# A minibinder at a strand edge of an Alteromonadaceae universal stress protein

The target was a universal stress protein from Alteromonadaceae, possibly a single domain of it: MYKKVLIAIDTTPEAKQVLDVALNNEAVKGATFQLLHATELPGPAMSAYTGYDFNFDFERIHTAAREKIVELTKGSAIEDSAIHVKTGMAADLIVDMAKEMGADLIVVGSHGRHGIRLLLGSTANSVLHHAPCDVLAVRIKD

The starting binder had 67 residues: DKNIRITVFIKRGPNLNRVIITVDDGEKQFELDVTFPASKLFGKDDDDDKDSVIDKLILLALEKFKQ

The predicted pose of the binder on its target:
Amino acid sequence: MYKKVLIAIDTTPEAKQVLDVALNNEAVKGATFQLLHATELPGPAMSAYTGYDFNFDFERIHTAAREKIVELTKGSAIEDSAIHVKTGMAADLIVDMAKEMGADLIVVGSHGRHGIRLLLGSTANSVLHHAPCDVLAVRIKD
Amino acid sequence: DKNIRITVFIKRGPNLNRVIITVDDGEKQFELDVTFPASKLFGKDDDDDKDSVIDKLILLALEKFKQ
Repeated sequence: MYKKVLIAIDTTPEAKQVLDVALNNEAVKGATFQLLHATELPGPAMSAYTGYDFNFDFERIHTAAREKIVELTKGSAIEDSAIHVKTGMAADLIVDMAKEMGADLIVVGSHGRHGIRLLLGSTANSVLHHAPCDVLAVRIKD
Repeated sequence: DKNIRITVFIKRGPNLNRVIITVDDGEKQFELDVTFPASKLFGKDDDDDKDSVIDKLILLALEKFKQ
């Protein structure tokens, strides 16, 4: 049985199903959960090109992402204090947080590549290769 | 037509990794459960031209699921 579970999800429509798969797994019964969402934003060069206020967009995007995650987790075993929204490369943030919290399981969602192959996305693949613990990658294909 | 759920569960051991792949469409399920030496599961990090063992196992599980 796992005791410390890190769940990494995004704000896509599939996120609810990923969360449900994670929380309904018998192996995590009685576990404590931390949830991570990684926001990847345009770099400074993109901001200069568009005239876009990068700092203002960070705050608005962060707030919107957190609101979506809080709504997705409403009524679940995940408390608001366990929700983390961070900016950066998703796979690096997930692996680093798993190490910091001492996670014994990482659950990641995967969007995969659309088209002719049903492969895990780059984030899930990188987490699978570099995680310090067991990994459950979940893909919902419509 | 149906939502297909694919899960890849990697259980790490000191010398062996166990990979459990489940494909499920709500009516039927197929499970592939294999164990590898840890070095054989992920291959070389700098080999971008080849599918990983995990990708190959996913494709095999999907092929068997459709049969």

The binder's first strand paired through backbone hydrogen bonds with the target strand running from D134 to K141. A binder loop and helix lay against the neighbouring target residues L119, L120, L128 and H129. All structures and binding changes were computed, and none was measured in the lab.

Each mutant was compared with the parent, the best design at that point. Below, "position" always refers to the binder, while residues written like L128 belong to the target.

## The paired strand

The first mutant combined N to Y at position 3, R to F at position 5 and I to V at position 10. The original side chains grazed K141 and D142, lay against V21 and I140, and touched L128, respectively. The set seemed inconsequential for predicted binding and was not kept. Tyrosine rested on I140 and D142, while the other two preserved their contacts, suggesting some tolerance of shape.

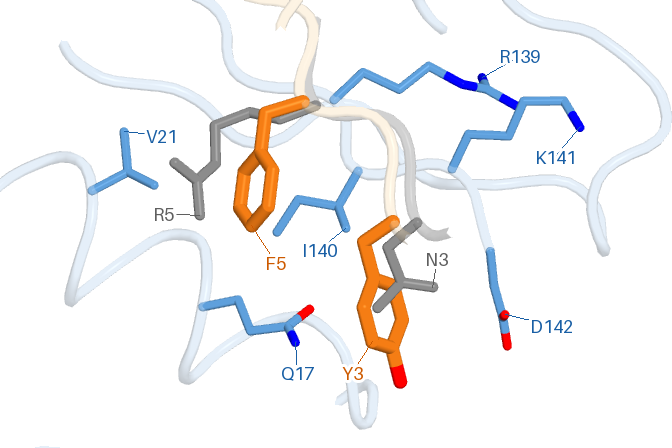
R to F at position 5 and N to Y at position 3 near target V21, I140 and D142, with old side chains gray, new ones orange and target residues blue. In every panel, a dashed line is a polar contact in that particular model; only those that persist from model to model count as bonds in the text.

Next came I to V at position 4, F to N at position 9 and I to M at position 10. The isoleucines paired with K141 and V135, and phenylalanine covered Y2, L105 and L136. The predicted effect on binding was a reduction. Pairing survived, but asparagine reached only L136, and position 12 lost its bond to C133. A small polar group probably suited this greasy patch poorly.

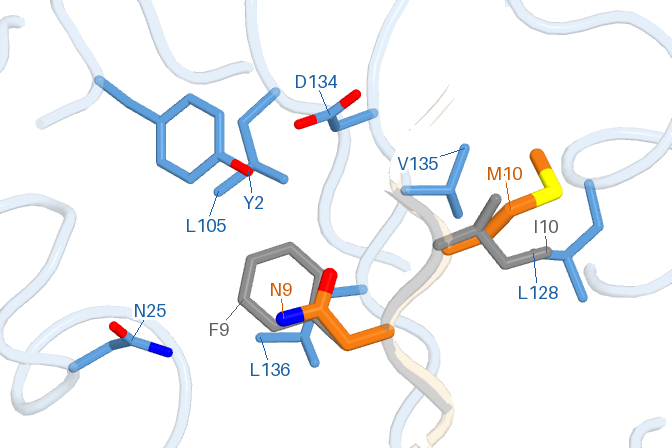
F to N at position 9 and I to M at position 10, with target Y2, L105, L128 and L136.

The third mutant carried V to L at position 8, F to Y at position 9 and K to N at position 11, where the parent touched L120, the L136 patch and D134, respectively. Modelled binding got worse. Leucine shifted to L128, asparagine hydrogen-bonded to D134, and tyrosine bonded to Y2 and D134 but left L105 and L136. The polar gains apparently did not repay the lost nonpolar contact.

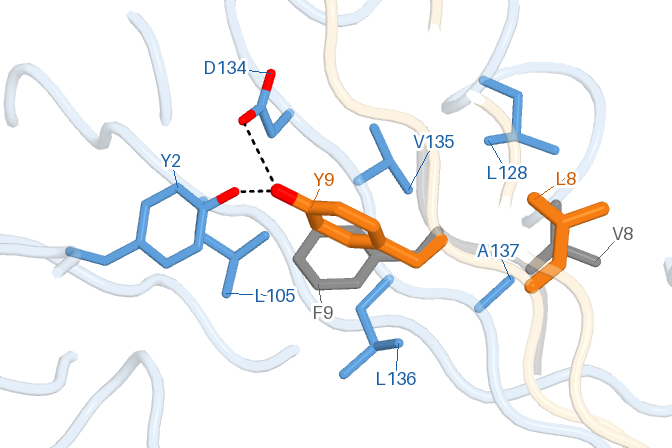
F to Y at position 9 and V to L at position 8, with target Y2, D134, L136 and A137.

I to M at position 6 was paired with R to V at position 12. Isoleucine made a backbone bond to R139, while arginine lay against C133 and hydrogen-bonded to the backbone of L128 and C133. In the model, the pair left the binder worse at binding. Methionine added contact with R139, but valine kept only a main-chain bond to D134, presumably because it lacks a side-chain donor.

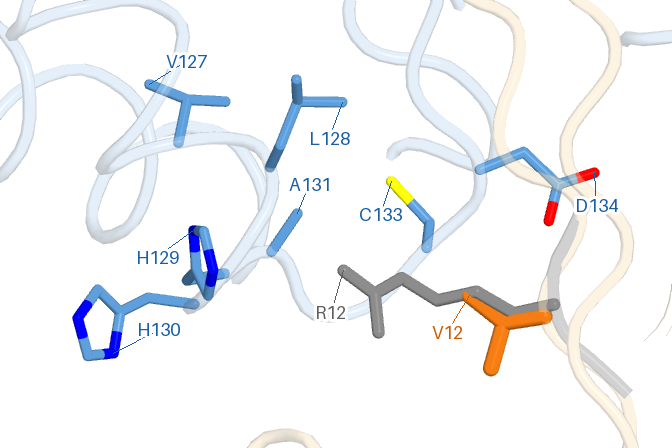
R to V at position 12, with target L128, C133 and D134.

Another mutant joined I to L at position 4, opposite K141, with R to E at position 12, where arginine reached L128 and C133. This seemed unfavorable to predicted binding. Leucine kept the pairing, whereas glutamate lost arginine's side-chain contacts. A carboxylate cannot donate hydrogen bonds to backbone carbonyls, and nearby D134 may have repelled it.

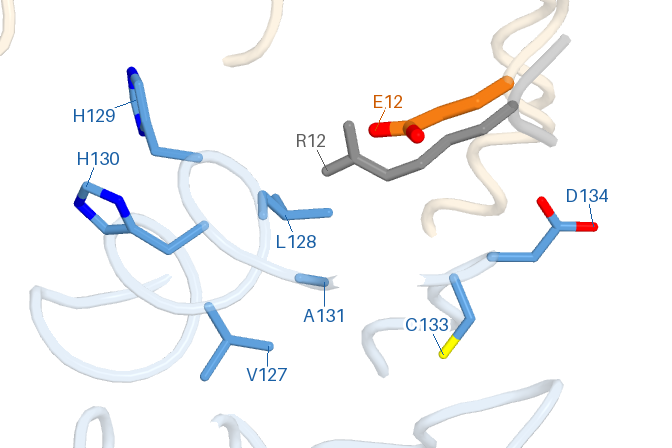
R to E at position 12, with target L128, C133 and D134.

The sixth mutant combined I to W at position 6, F to Y at position 9 and F to L at position 42. These sites faced R139, the L136 patch, and L128 with H129. The computed effect was weaker binding. Tryptophan reached L119, L120 and R139, but tyrosine gave up L105, leucine gave up L128, and position 4 lost its pairing with K141. The bulky indole may have disturbed the strand.

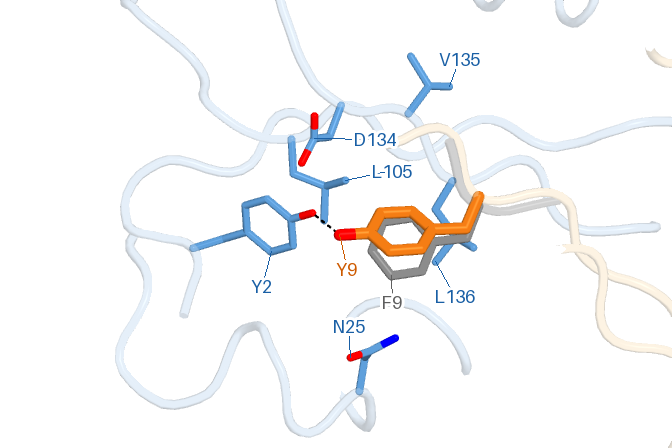
F to Y at position 9, with target Y2, L105 and L136.

## The helix and the strand's outer contacts

I to A at position 4, which paired with K141, accompanied I to M at position 58, which touched L120. Predicted binding stayed about where it was, and the parent was retained. Methionine still met L120. Alanine only grazed K141, but position 3 picked up a backbone bond to it, perhaps compensating.

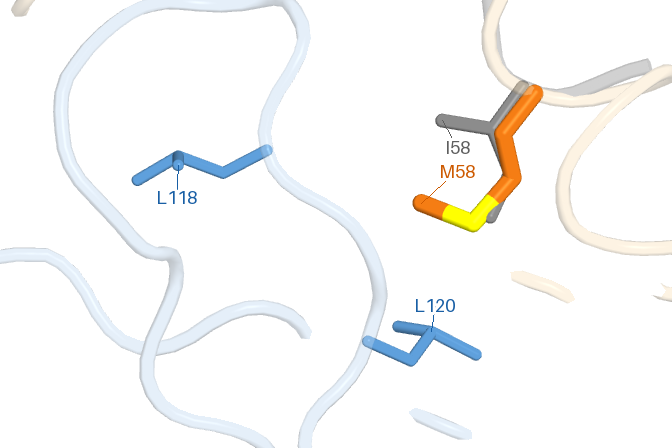
I to M at position 58, with target L118 and L120.

The next mutations were K to W at position 2, R to K at position 5 and D to W at position 55. The old residues brushed K141, covered V21 and I140, and touched L119, respectively. The model indicated a poorer binder. The tryptophans settled against K141 and L118, but contact with V21 and L119 disappeared from positions 5 and 55. Added bulk apparently did not replace those interactions.

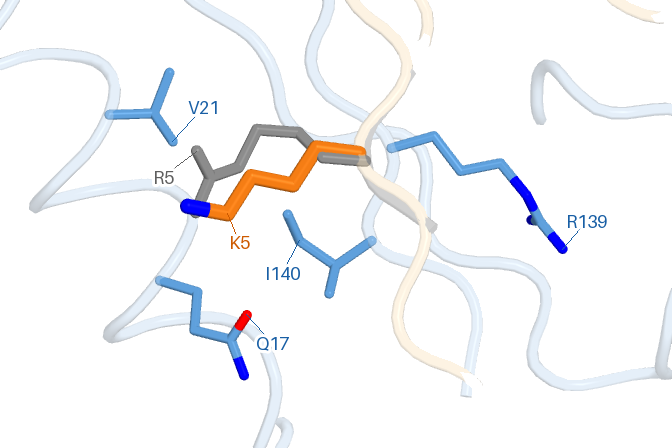
R to K at position 5, with target V21 and I140.

F to M at position 9 and I to L at position 58 altered the residues facing the L136 patch and L120. Together they seemed inconsequential for modelled binding and were not adopted. Methionine retained L105 and L136 without Y2, and leucine retained L120, suggesting that position 9 did not need an aromatic ring.

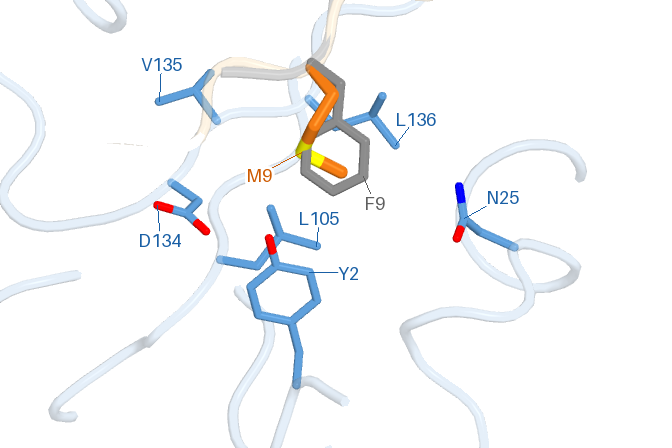
F to M at position 9, with target Y2, L105 and L136.

The tenth mutant carried F to Y at position 42, D to K at position 55 and L to K at position 62. Phenylalanine touched L128 and H129, aspartate touched L119, and leucine had no lasting partner. The effect was a reduction in predicted binding. Existing contacts persisted and position 62 gained L118, so the contacts did not explain the result.

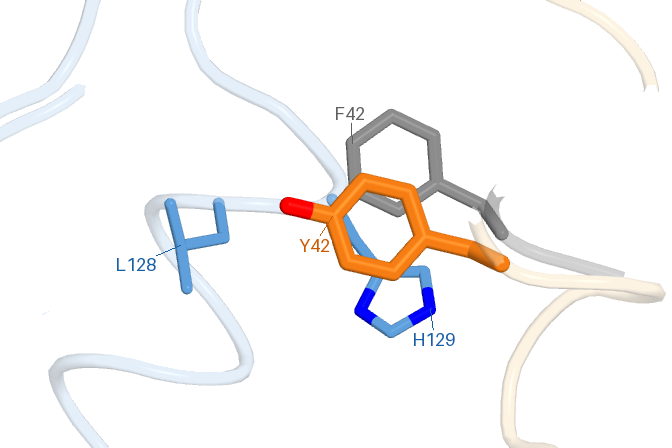
F to Y at position 42, with target L128 and H129.

## Side chains along the strand

I to L at position 4, opposite K141, returned alongside R to K at position 12, where arginine bonded to L128 and C133. Predicted binding got better, and this mutant became the parent. Leucine lay against K141, while lysine hydrogen-bonded to the backbone of L128, H129 and A131. The earlier mutant with the same leucine differed only in having glutamate here, so lysine was clearly preferred to the acid. Its ammonium group probably suited the carbonyls exposed at the end of the target helix.

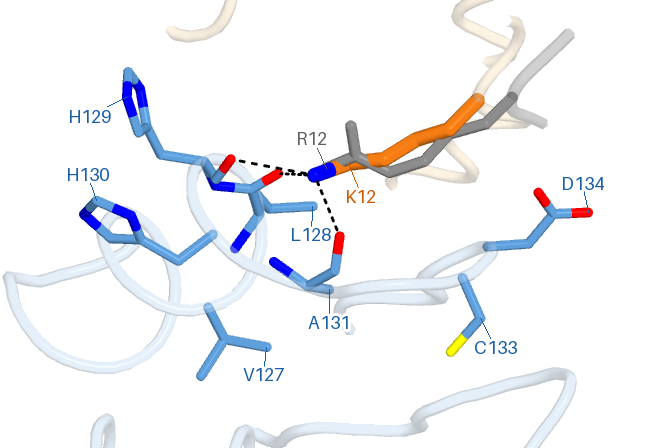
R to K at position 12, with target L128, H129, A131 and C133.

R to I at position 5 was combined with F to L at position 9. In this parent, arginine touched V21 and I140, and phenylalanine touched Y2, V135 and L136. In the model, the pair left the binder better at binding, and both were carried forward. Isoleucine kept V21 and I140, while leucine touched only L136. Compact aliphatic groups may have fitted these surfaces better, although neither was tested alone.

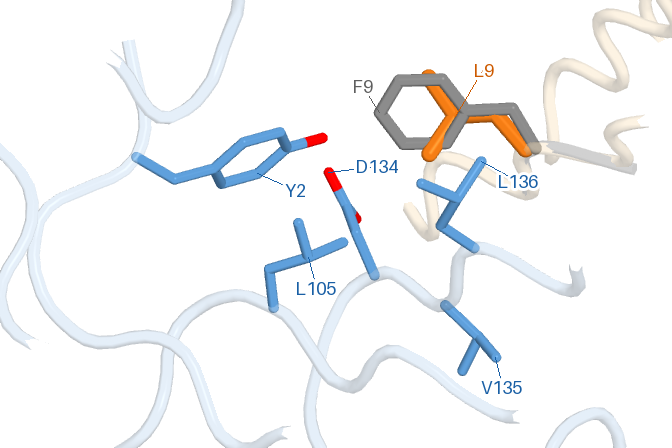
F to L at position 9, with target Y2, V135 and L136.

The following mutant carried I to V at position 6, I to L at position 10 and D to N at position 55, whose original residues met R139, L128 with V135, and L119. The set seemed favorable to predicted binding and entered the parent. Strand pairing held, and asparagine added a hydrogen bond to the L120 backbone, plausibly through an amide donor that aspartate lacks. Serine 52 of the binder also bonded to N125 and position 54 reached L128, so credit could not be assigned to one mutation.

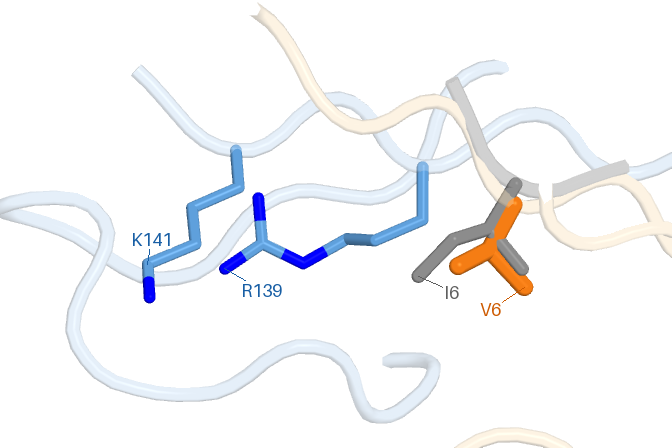
I to V at position 6, with target R139 and K141.

## The loops and the strand together

N to P at position 3, K to D at position 44 and D to L at position 51 changed loop residues, of which only asparagine even grazed the target, around K141. The predicted effect was a drop in binding. The new residues made at most glancing contact, and position 52 lost its bond to N125, perhaps through a change in loop shape.

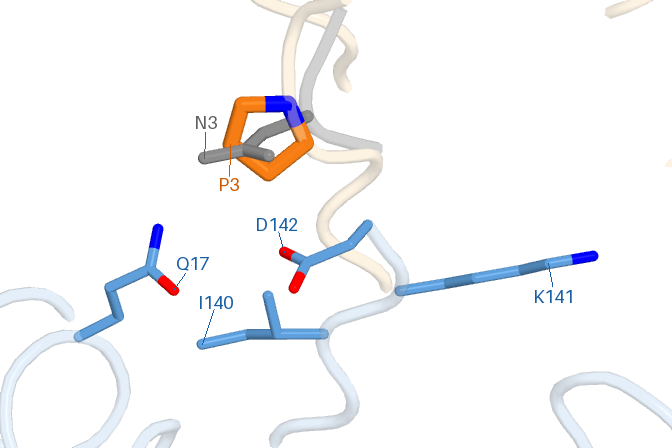
N to P at position 3, with target Q17, I140, K141 and D142.

K to R at position 11, beside D134, came with S to I at position 52, where serine bonded to N125. Modelled binding got worse. Arginine formed a salt bridge with D134, but isoleucine made no lasting contact and position 55 lost its bond to L120. The serine hydroxyl may have helped seat the adjoining helix.

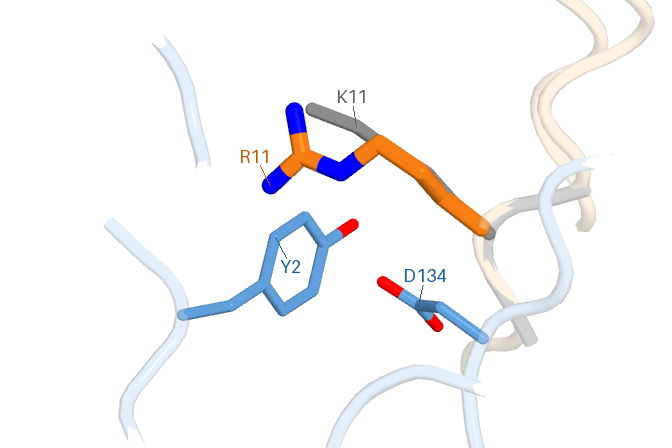
K to R at position 11, with target Y2 and D134.

Another mutant combined L to M at position 10, K to M at position 12 and F to I at position 42, all sites that contacted L128. The model again indicated poorer binding. Position 10 kept its contacts, but methionine 12 of the binder lost lysine's side-chain bonds, isoleucine left the target, and the bonds from positions 52 and 55 vanished. Losing the donor and the ring probably loosened this region.

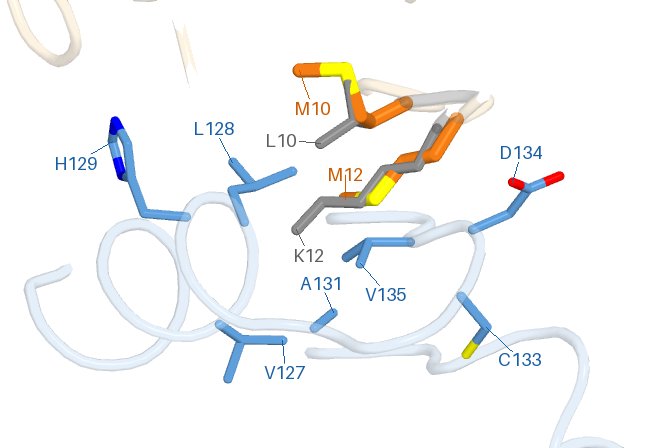
K to M at position 12 and L to M at position 10, with target L128, H129, A131 and V135.

K to R at position 11, facing D134, was then paired with L to Q at position 59, facing L119. The pair seemed inconsequential for predicted binding and was not kept. Both contacts persisted, this time without a salt bridge. Arginine thus appeared tolerable, implicating the serine replacement in the earlier decline.

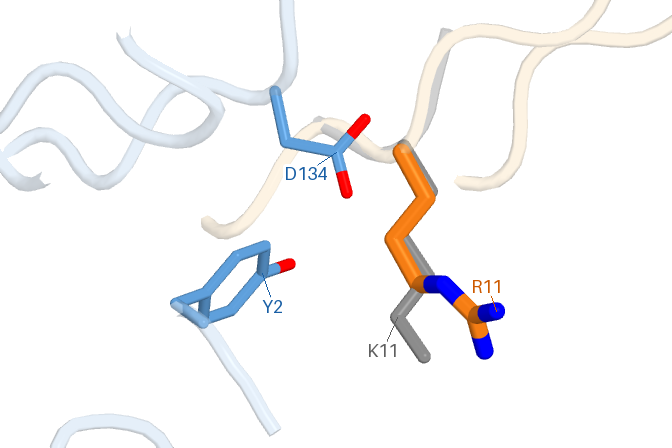
K to R at position 11, with target Y2 and D134.

V to I at position 8, paired with A137, accompanied L to G at position 10, where leucine rested on L128. The computed effect on binding was a reduction. Isoleucine gained side-chain contact with A137, but glycine kept only its pairing with V135. Glycine probably left a gap beside L128 and made the strand more flexible.

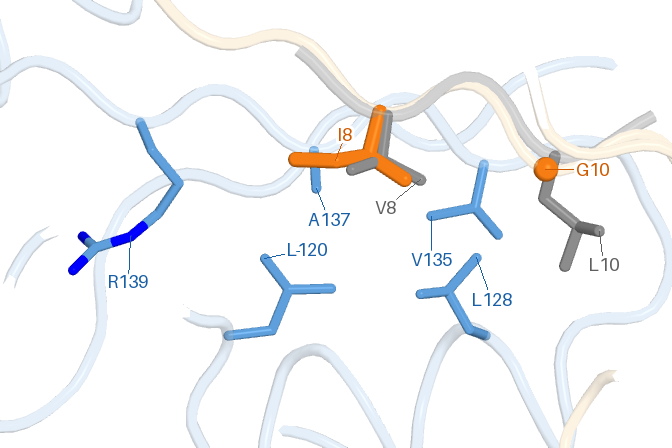
V to I at position 8 and L to G at position 10, with target L128, V135 and A137.

I to T at position 5 and L to E at position 9 replaced the residues covering V21 with I140, and L136. Predicted binding got far worse. Threonine lost V21, glutamate only skimmed its patch, and position 12 lost its bonds to L128 and H129. Polar and charged groups were probably costly on these nonpolar surfaces.

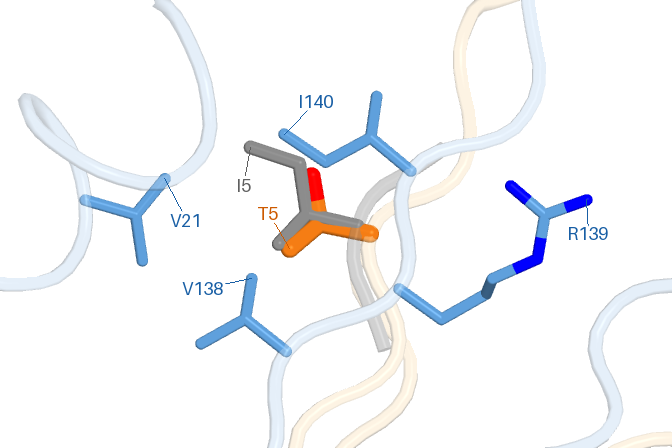
I to T at position 5, with target V21 and I140.

## The interface as a whole

The best design overall, the thirteenth mutant, had this sequence: DKNLIVTVLLKKGPNLNRVIITVDDGEKQFELDVTFPASKLFGKDDDDDKDSVINKLILLALEKFKQ

It carried leucine at positions 4, 9 and 10, isoleucine at 5, valine at 6, lysine at 12 and asparagine at 55. Its interface was modelled with confidence, and it was predicted to bind far better than the starting design.

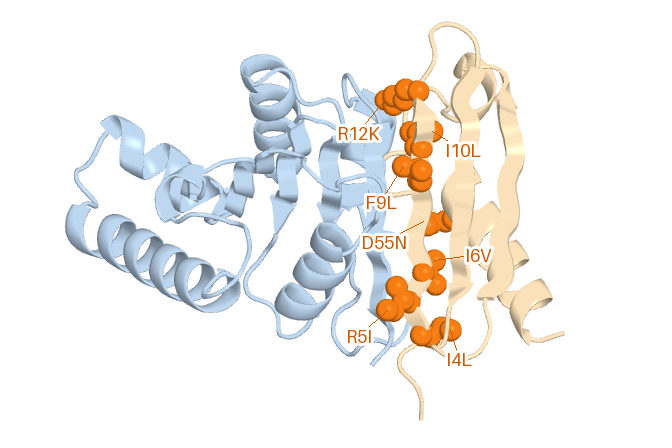
The final complex, with the target pale blue, the binder pale orange and side chains that differ from the start as orange spheres.

The predictions favored a strand paired with the target's edge through positions 4, 6, 8, 10 and 12. Along it, they favored medium-sized aliphatic side chains at position 5 for V21 and I140, position 9 for L136 and position 10 for L128, with lysine at position 12 to bond to the backbone of L128, H129 and A131. Beside the strand, they favored phenylalanine at position 42 against L128 and H129, serine at 52 for N125, asparagine at 55 for the L120 backbone, and a largely nonpolar helix face over L118 to L120.

Because mutations came in groups, the warnings are inferences. The predictions argued against asparagine, tyrosine or glutamate at position 9, acidic or nonpolar residues at 12, glycine at 10, loss of the serine at 52, and tryptophans that add contacts at the expense of existing ones.